Substitutions in a nanobody modelled against an ArsR family regulator

The target was an ArsR family transcriptional regulator from unclassified Candidatus Bathyarchaeota, possibly a single domain of it: MNPMNDRLIPITIIETLQRSGALEFDSLYKAVSKFHGELDERLFEDYIMDLEIRGLIRVYNMARGKRRVELVK

The starting binder was a nanobody (VHH) of 119 residues: EVQLVESGGGLVQAGGSLRLSCAASGFTVSSYNMGWYRQAPGKQRVVVASIFSDGVISYANSVKGRFTISRDNAKNTVYLQMNSLKPEDTAVYYCARFNIGRGGILTSWGQGTQVTVSS

The two are predicted to dock like this:
């Protein structure tokens, strides 16, 4: 229920994708949560949506409800 | 030429304090996103505190309430006040100027300063 106030979470998302390349959504969520502790998944989705709206990442729907996340070049 | 020179690292007992300094040249610190990263042995370099160009400050959860980032625009210097230090804070600490953009984050780094917290 906390609004998107943590400006470091977007940085960690981008840096993780820089290091690892494109990742499946759940893998990215787990990697980012390792550094930020208690990160609600719905809040994480809000950060992802904000980055996508800003044109910094793309999210692709894949089979079986999976999603892939990558940096925009 | 962009330069970032960290100082203030050292050996300190758990519960103690250190203040790191980052003297910047070649740009104005208040006009850029500035941050402190740390790299523990065998681990990735990770951001622990940032002061953004618009003045917003953010901390990693592991350091909230213990670390304080600040800047002195007259000295073109960024600081990290580290209180209540724990052995897990042992790392090389890097000052960074970073931009968020297409293709990721573009970062200029300092040389780093070692912080060692003994139990």
């Amino acid at each position: 229920m906390n609004p998107m106030n943590d400006r470091l979470i977007p940085i960690t998302i981008i840096e993780t994708l820089q290091r690892s390349g494109a990742l499946e959504f759940d893998s990215l969520y787990k990697a980012v949560s390792k550094f930020h502790g208690e990160l609600d998944e719905r809040l994480f989705e809000d950060y992802i949506m904000d980055l996508e709206i800003r044109g910094l990442i793309r999210v692709y729907n894949m089979a079986r409800g999976k999603r892939r996340v990558e940096l925009v070049k | 030429e962009v330069q970032l020179v960290e100082s203030g690292g050292g050996l300190v007992q758990a519960g103690g304090s250190l203040r790191l300094s980052c003297a910047a040249s070649g740009f104005t610190v208040s006009s850029y996103n500035m941050g402190w990263y740390r790299q523990a042995p065998g681990k990735q370099r990770v951001v622990v505190a940032s002061i953004f160009s618009d003045g917003v400050i953010s901390y990693a959860n592991s350091v909230k309430g213990r670390f304080t980032i600040s800047r002195d625009n007259a000295k073109n210097t960024v600081y990290l006040q580290m209180n209540s230090l724990k052995p897990e804070d042992t790392a090389v600490y890097y000052c960074a100027r970073f931009n968020i953009g297409r293709g990721g984050i573009l970062t200029s780094w300092g040389q780093g300063t070692q912080v060692t917290v003994s139990s």

All structures and outcomes here were computed, and none was measured. Residues are numbered sequentially along each chain, without an antibody scheme.

The site centred on a target helix bearing Arg7, Leu8, Pro10, Ile11, Ile14, Glu15, Gln18 and Arg19, and extended to Phe35, His36, Leu56 and the C-terminal Leu71, Val72 and Lys73. In the starting model, the binder's CDR2 gathered around target Arg7, while CDR3 covered Ile11 and Ile14 and reached Val72. The framework met target Leu8, Glu15, Arg19, Phe35 and His36. Each round was built on and compared with the best design so far, called the template.

Round 1 made G104S in CDR3, and the variant ranked far worse. Binder Gly104 had only grazed target Ile14, Gln18 and Leu71, yet with serine the binder could not be placed reliably. Glycine fits tight spaces and allows unusual backbone angles, and either property may have been needed here.

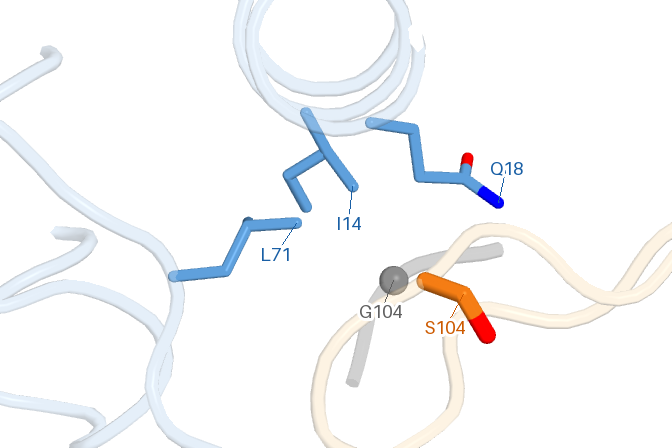
G104S beside target Ile14, Gln18 and Leu71, with the old side chain in gray, the new one in orange and target residues in blue. Throughout, dashed lines are the polar contacts of just the one model drawn; the text goes by what most predictions agree on, which may be fewer bonds.

In round 2, F52I/Y59I in CDR2 was computed to be unfavorable. Binder Phe52 had rested against target Arg7 and Ile11, while Tyr59 lay at the edge of target Asp6 and Leu8. The variant had no dependable binding geometry, so its contacts could not show which aromatic replacement was responsible.

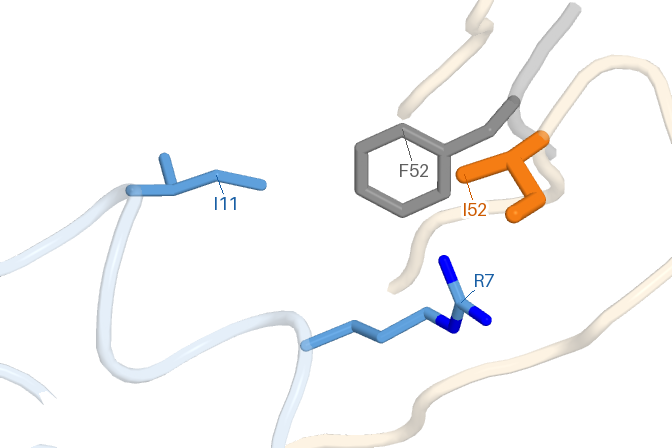
F52I with target Arg7 and Ile11.

Round 3 tried S58L, also in CDR2, and the modelled interaction got much weaker. Binder Ser58 had hydrogen-bonded to the backbone of target Arg7 and lain against Leu8. With leucine, no convincing complex emerged. Its side chain cannot make that bond, and it was probably too bulky to sit so near the target's main chain.

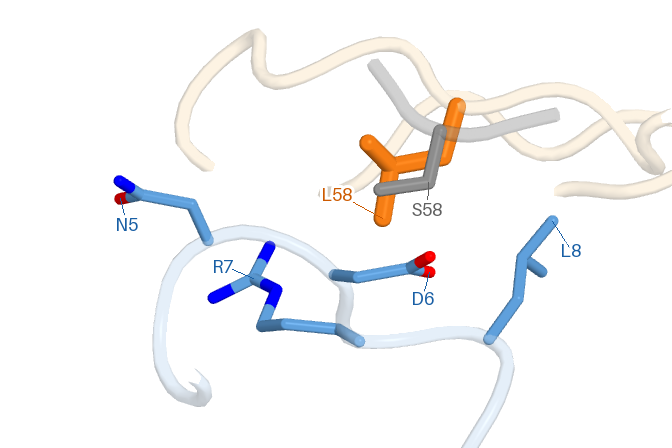
S58L with target Asn5, Asp6, Arg7 and Leu8.

Round 4 combined F52P/D54N/Y59F/F98L, which ranked far worse. In the template, binder Asp54 formed a salt bridge with target Arg7, and binder Phe52 and Phe98 both covered target Ile11. The substitutions removed that charge and both rings, along with the hydroxyl of the peripheral Tyr59, and left the binder's placement uncertain. Proline may also have strained CDR2, but no single cause could be isolated.

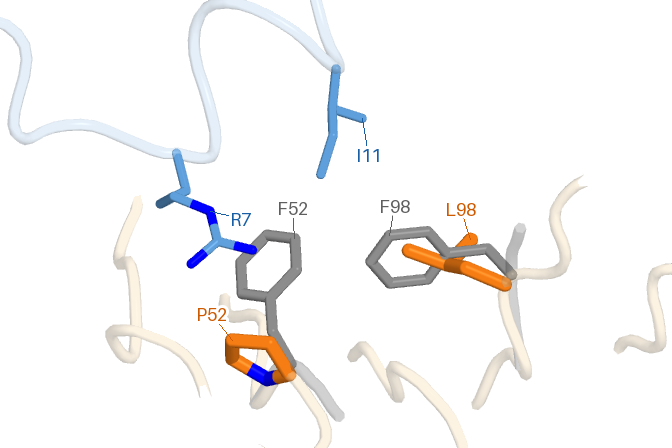
F98L and F52P with target Arg7 and Ile11, the variant overlaid on the earlier design's pose.

F52E/R102P/G104T/I105L, in round 5, was expected to give a much weaker binder. No reliable arrangement was found to compare with the template, where binder Phe52 met target Arg7 and Ile11, Arg102 met target Val72, and Ile105 lay across target Ile11, Ile14 and Glu15. Given round 1, the loss of Gly104 was a plausible cause, and it could have masked the effects of the other substitutions.

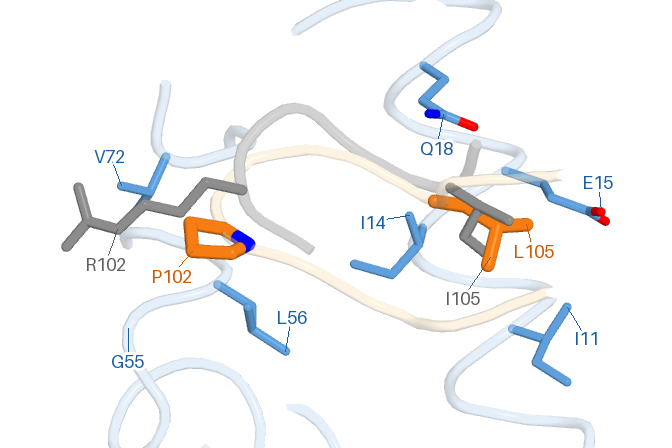
I105L and R102P with target Ile11, Ile14, Glu15, Gln18, Leu56 and Val72.

Round 6 introduced G103K in CDR3, and the design ranked worse. Binder Gly103 had made a main-chain hydrogen bond with the backbone of target Val72. Lysine lost it and only brushed target Gln18 and Leu71. Binder Ile100 settled against target Leu56, which suggested that the loop had shifted without making up for the missing bond.

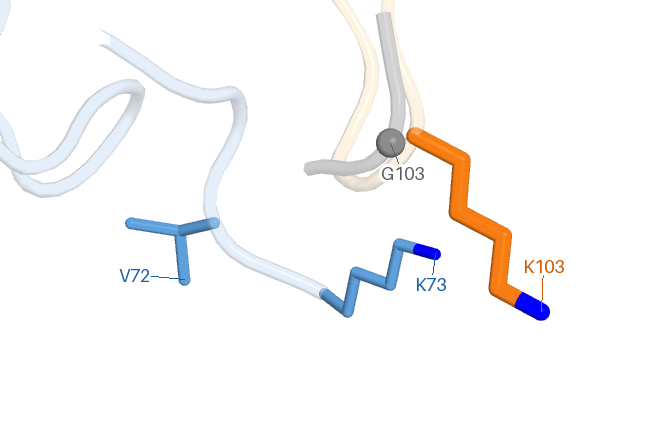
G103K with target Val72 and Lys73.

Round 7 made F52E alone, and the modelled interaction got stronger. Binder Glu52 gave up the phenylalanine's contact with target Ile11, but stayed against Arg7 and formed a salt bridge with it. Binder Ser58 also gained packing against that arginine. A second carboxylate near binder Asp54 apparently suited the positive charge better than an aromatic ring did. The substitution, which had also been part of round 5, was carried into the new template.

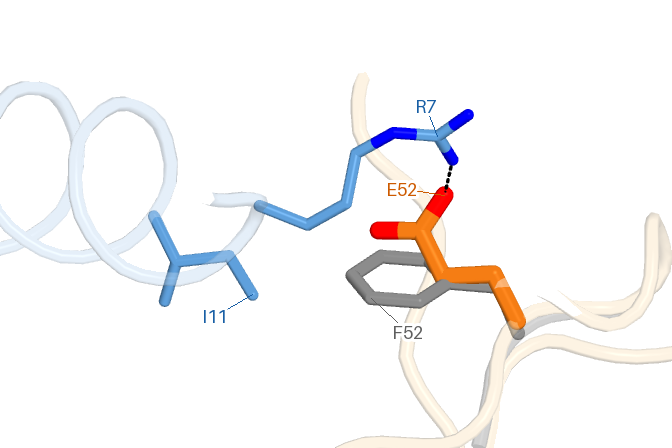
F52E with target Arg7 and Ile11.

In round 8, S30G/E52F/G101V/R102G was computed to be strongly unfavorable. Restoring binder Phe52 removed the new salt bridge, and Ser58 lost its packing against target Arg7. In CDR3, Val101 lost the glycine's faint contact with target Leu56, and Gly102 only skimmed target Val72, although Ile100 gained contact with target Ile11 and Ile14. Position 30 in CDR1 stayed off the interface. The reversal at 52 probably explained part of the decline.

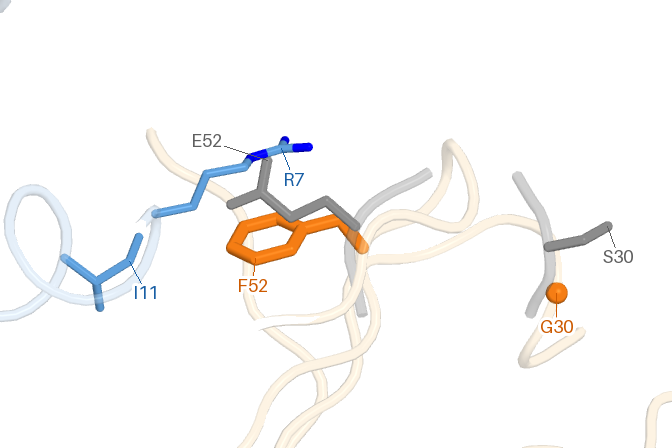
E52F and S30G, with target Arg7 and Ile11.

Round 9 tested G104L, which ranked far worse. The glycine's light contacts with target Ile14, Gln18 and Leu71 again gave way to an unreliable complex. A hydrophobic side chain had now fared as badly as a small polar one, pointing to space or backbone shape as the likely constraint.

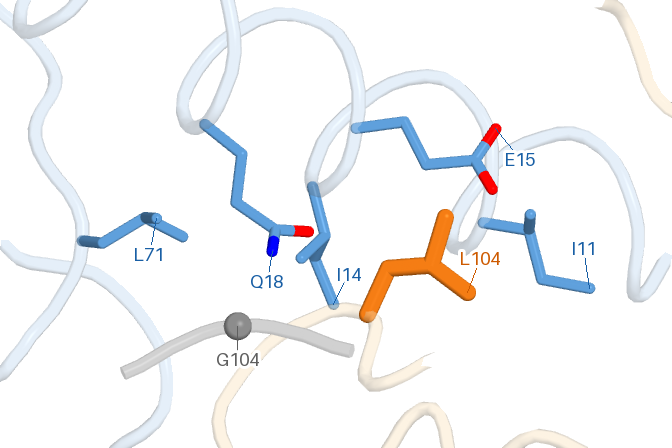
G104L overlaid on the earlier design's pose, with target Ile11, Ile14, Glu15, Gln18 and Leu71.

Round 10 brought V56I/I100W/L106E/T107Y, and the result was expected to be a stronger binder. Where binder Ile100 had hardly reached the surface, Trp100 spread over target Pro10, Ile11, Ile14 and Leu56, a nonpolar patch suited to a broad indole ring. Binder Tyr107 lay against target Glu15 and hydrogen-bonded to it, whereas threonine had made no lasting contact. Binder Ile56 met target Arg7 as valine had, position 106 stayed clear of the target, and binder Arg102 gained packing against target Lys73. The new aromatics seemed the likeliest contributors, though neither was tested alone. All four substitutions entered the template.

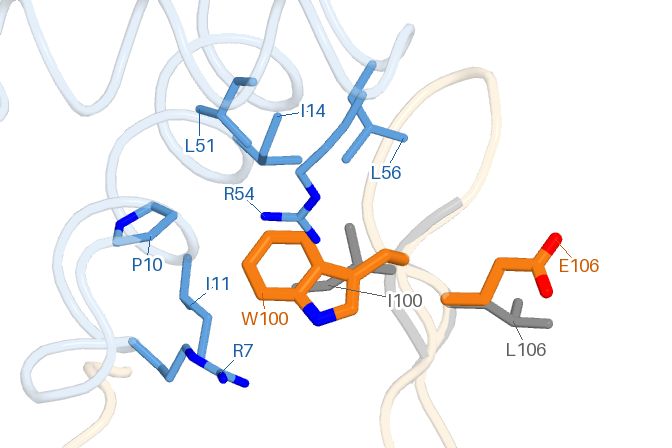
I100W and L106E, with target residues including Pro10, Ile11, Ile14 and Leu56.

With D54S/I56T/Y59R/G103D in round 11, the modelled interaction got much weaker. Binder Ser54 and Thr56 both let go of target Arg7, losing a salt bridge and nonpolar contact respectively, while Arg59 remained marginal. Binder Asp103 lost the backbone bond to target Val72, and Arg102 lost its hold on target Lys73. Separate parts of the interface suffered together, which may explain the size of the drop.

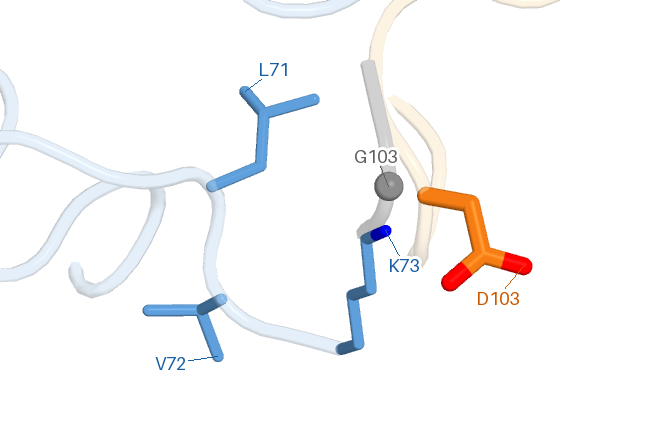
G103D with target Leu71, Val72 and Lys73.

Round 12 made R102P, which ranked about the same, so the template was kept. Binder Arg102 had lain against target Lys73 and hydrogen-bonded to its backbone, whereas proline only grazed Val72 and Lys73. The contacts did not explain the tie. Perhaps the arginine contributed little, or a stiffer loop offset its loss.

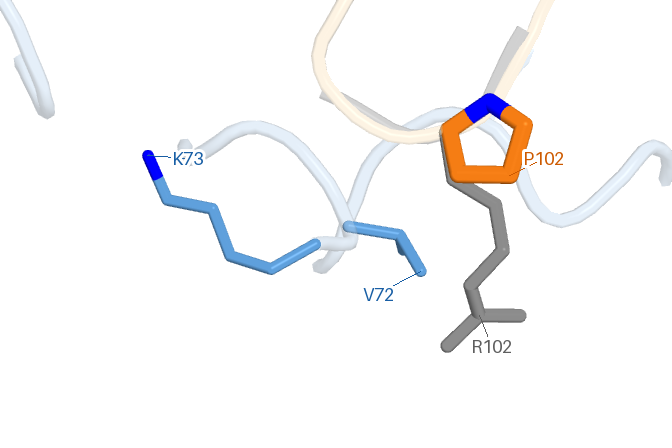
R102P with target Val72 and Lys73.

Round 13 changed CDR3 with F98P/G101D/R102L/G103L and was computed to be highly unfavorable. The replaced binder residues had touched target Ile11, Leu56 (lightly), Lys73 and Val72 respectively, and the variant found no trustworthy position on the target. Adding a proline while removing two glycines may have changed the shapes open to the loop.

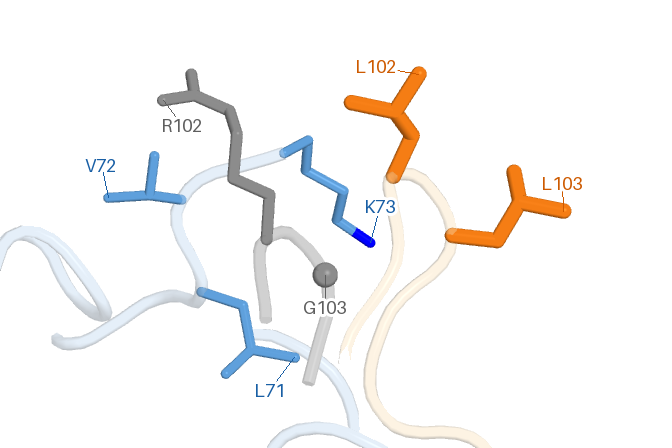
G103L and R102L overlaid on the earlier design's pose, with target Leu71, Val72 and Lys73.

In round 14, D54E/I56V/F98L/G101I ranked worse. Binder Val56, Leu98 and Ile101 roughly preserved the earlier contacts with target Arg7, Ile11 and Leu56. The clear change was at binder position 54, where glutamate kept the charge but lost the salt bridge to target Arg7. That suggested the acid's length mattered, although the other substitutions could have contributed.

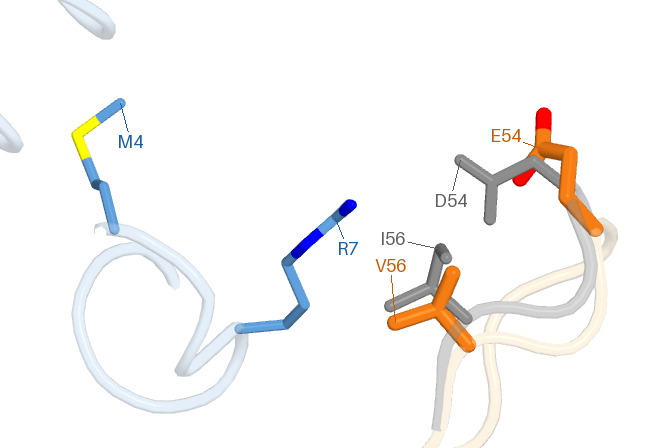
I56V and D54E with target Met4 and Arg7.

Round 15 paired E52K/G104V, giving what was expected to be a far weaker binder. Lysine put a positive charge where binder Glu52 had paired with target Arg7, and valine added bulk where Gly104 had lain near target Ile14, Gln18 and Leu71. The complex could not be modelled with confidence. Charge repulsion and the loss of glycine were both plausible causes.

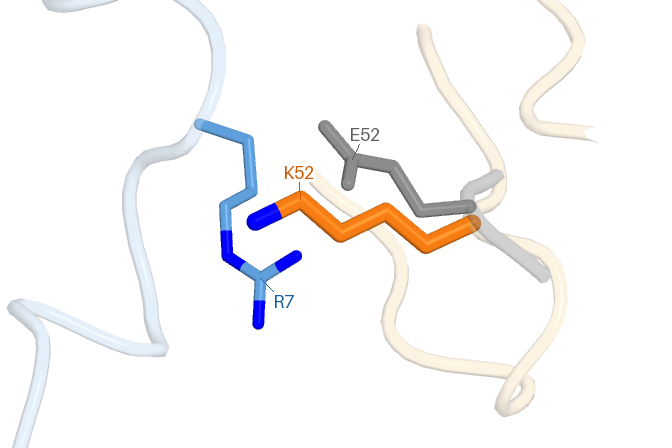
E52K overlaid on the earlier design's pose, with target Arg7.

Round 16 made W100I/G103D, and the modelled interaction weakened. Binder Ile100 only skimmed the patch that tryptophan had covered. Asp103 again lost the backbone bond to target Val72, and binder Arg102 released target Lys73. Added packing of binder Asn61 against target His36, and of binder Ile105 against target Glu15, did not compensate. Either substitution could have accounted for the decline.

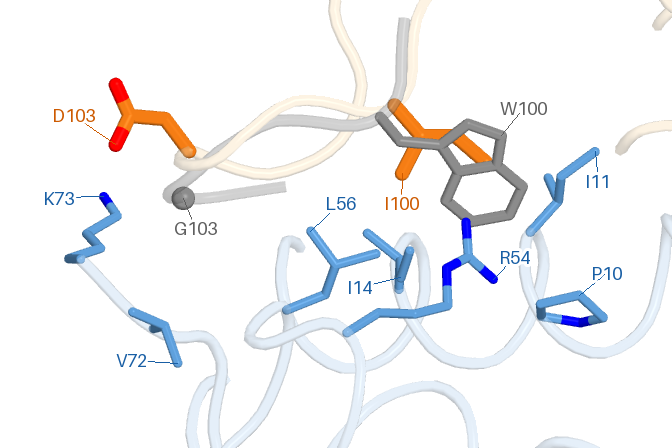
W100I and G103D with target Pro10, Ile11, Ile14, Leu56, Val72 and Lys73.

In round 17, I57A/Y59M in CDR2 was computed to be favorable and was kept. Binder position 57 made no lasting target contact before or after, and Met59 touched target Leu8 as lightly as tyrosine had. In the framework, Val47 gained packing against target Phe35 while Gln44 lost it. These contacts did not explain the improvement.

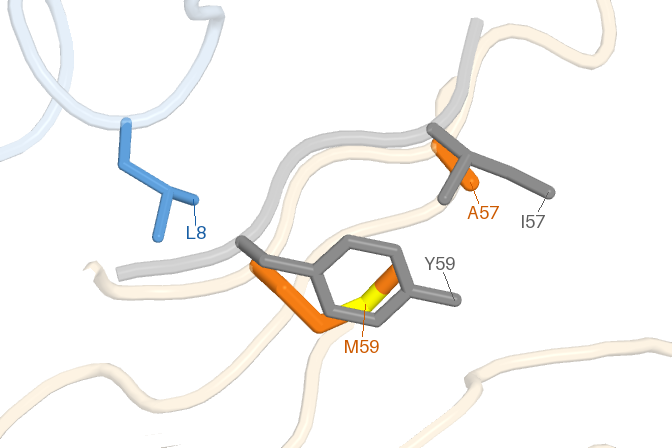
Y59M and I57A with target Leu8.

The round 17 design was the best overall and carried F52E/V56I/I57A/Y59M/I100W/L106E/T107Y. It ranked far better than the start, and its interface was predicted with confidence. Its sequence was: EVQLVESGGGLVQAGGSLRLSCAASGFTVSSYNMGWYRQAPGKQRVVVASIESDGIASMANSVKGRFTISRDNAKNTVYLQMNSLKPEDTAVYYCARFNWGRGGIEYSWGQGTQVTVSS

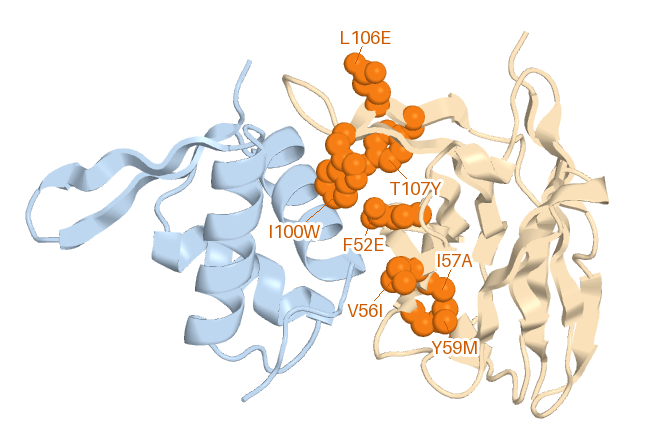
The whole final complex, with the target in pale blue, the binder in pale orange and side chains that differ from the start as orange spheres.

Against this target, the predictions favored an acidic CDR2 around target Arg7, with glutamate at binder position 52, aspartate at 54, an aliphatic side chain at 56 and a small serine at 58 to bond with the target backbone. Over the nonpolar patch of target Pro10, Ile11, Ile14 and Leu56, they favored designs with large hydrophobic CDR3 residues, namely Phe98, Trp100 and Ile105, together with Tyr107 reaching target Glu15. Of these positions, only 52 and 58 were tested singly. Framework Tyr37, Gln44, Val46, Val47 and Asn61 also carried contacts but were never varied.

The predictions also favored glycine at binder position 103, where the backbone bonded to target Val72, and at 104, where every variant with a replacement ranked far worse. Position 102 was more tolerant, accepting proline with little change. The modelled results argued against adding side chains at 103 or 104, placing bulk at 58, or removing the acids that paired with target Arg7. Less firmly, they argued against lengthening Asp54 or shrinking the aromatics at 98 and 100.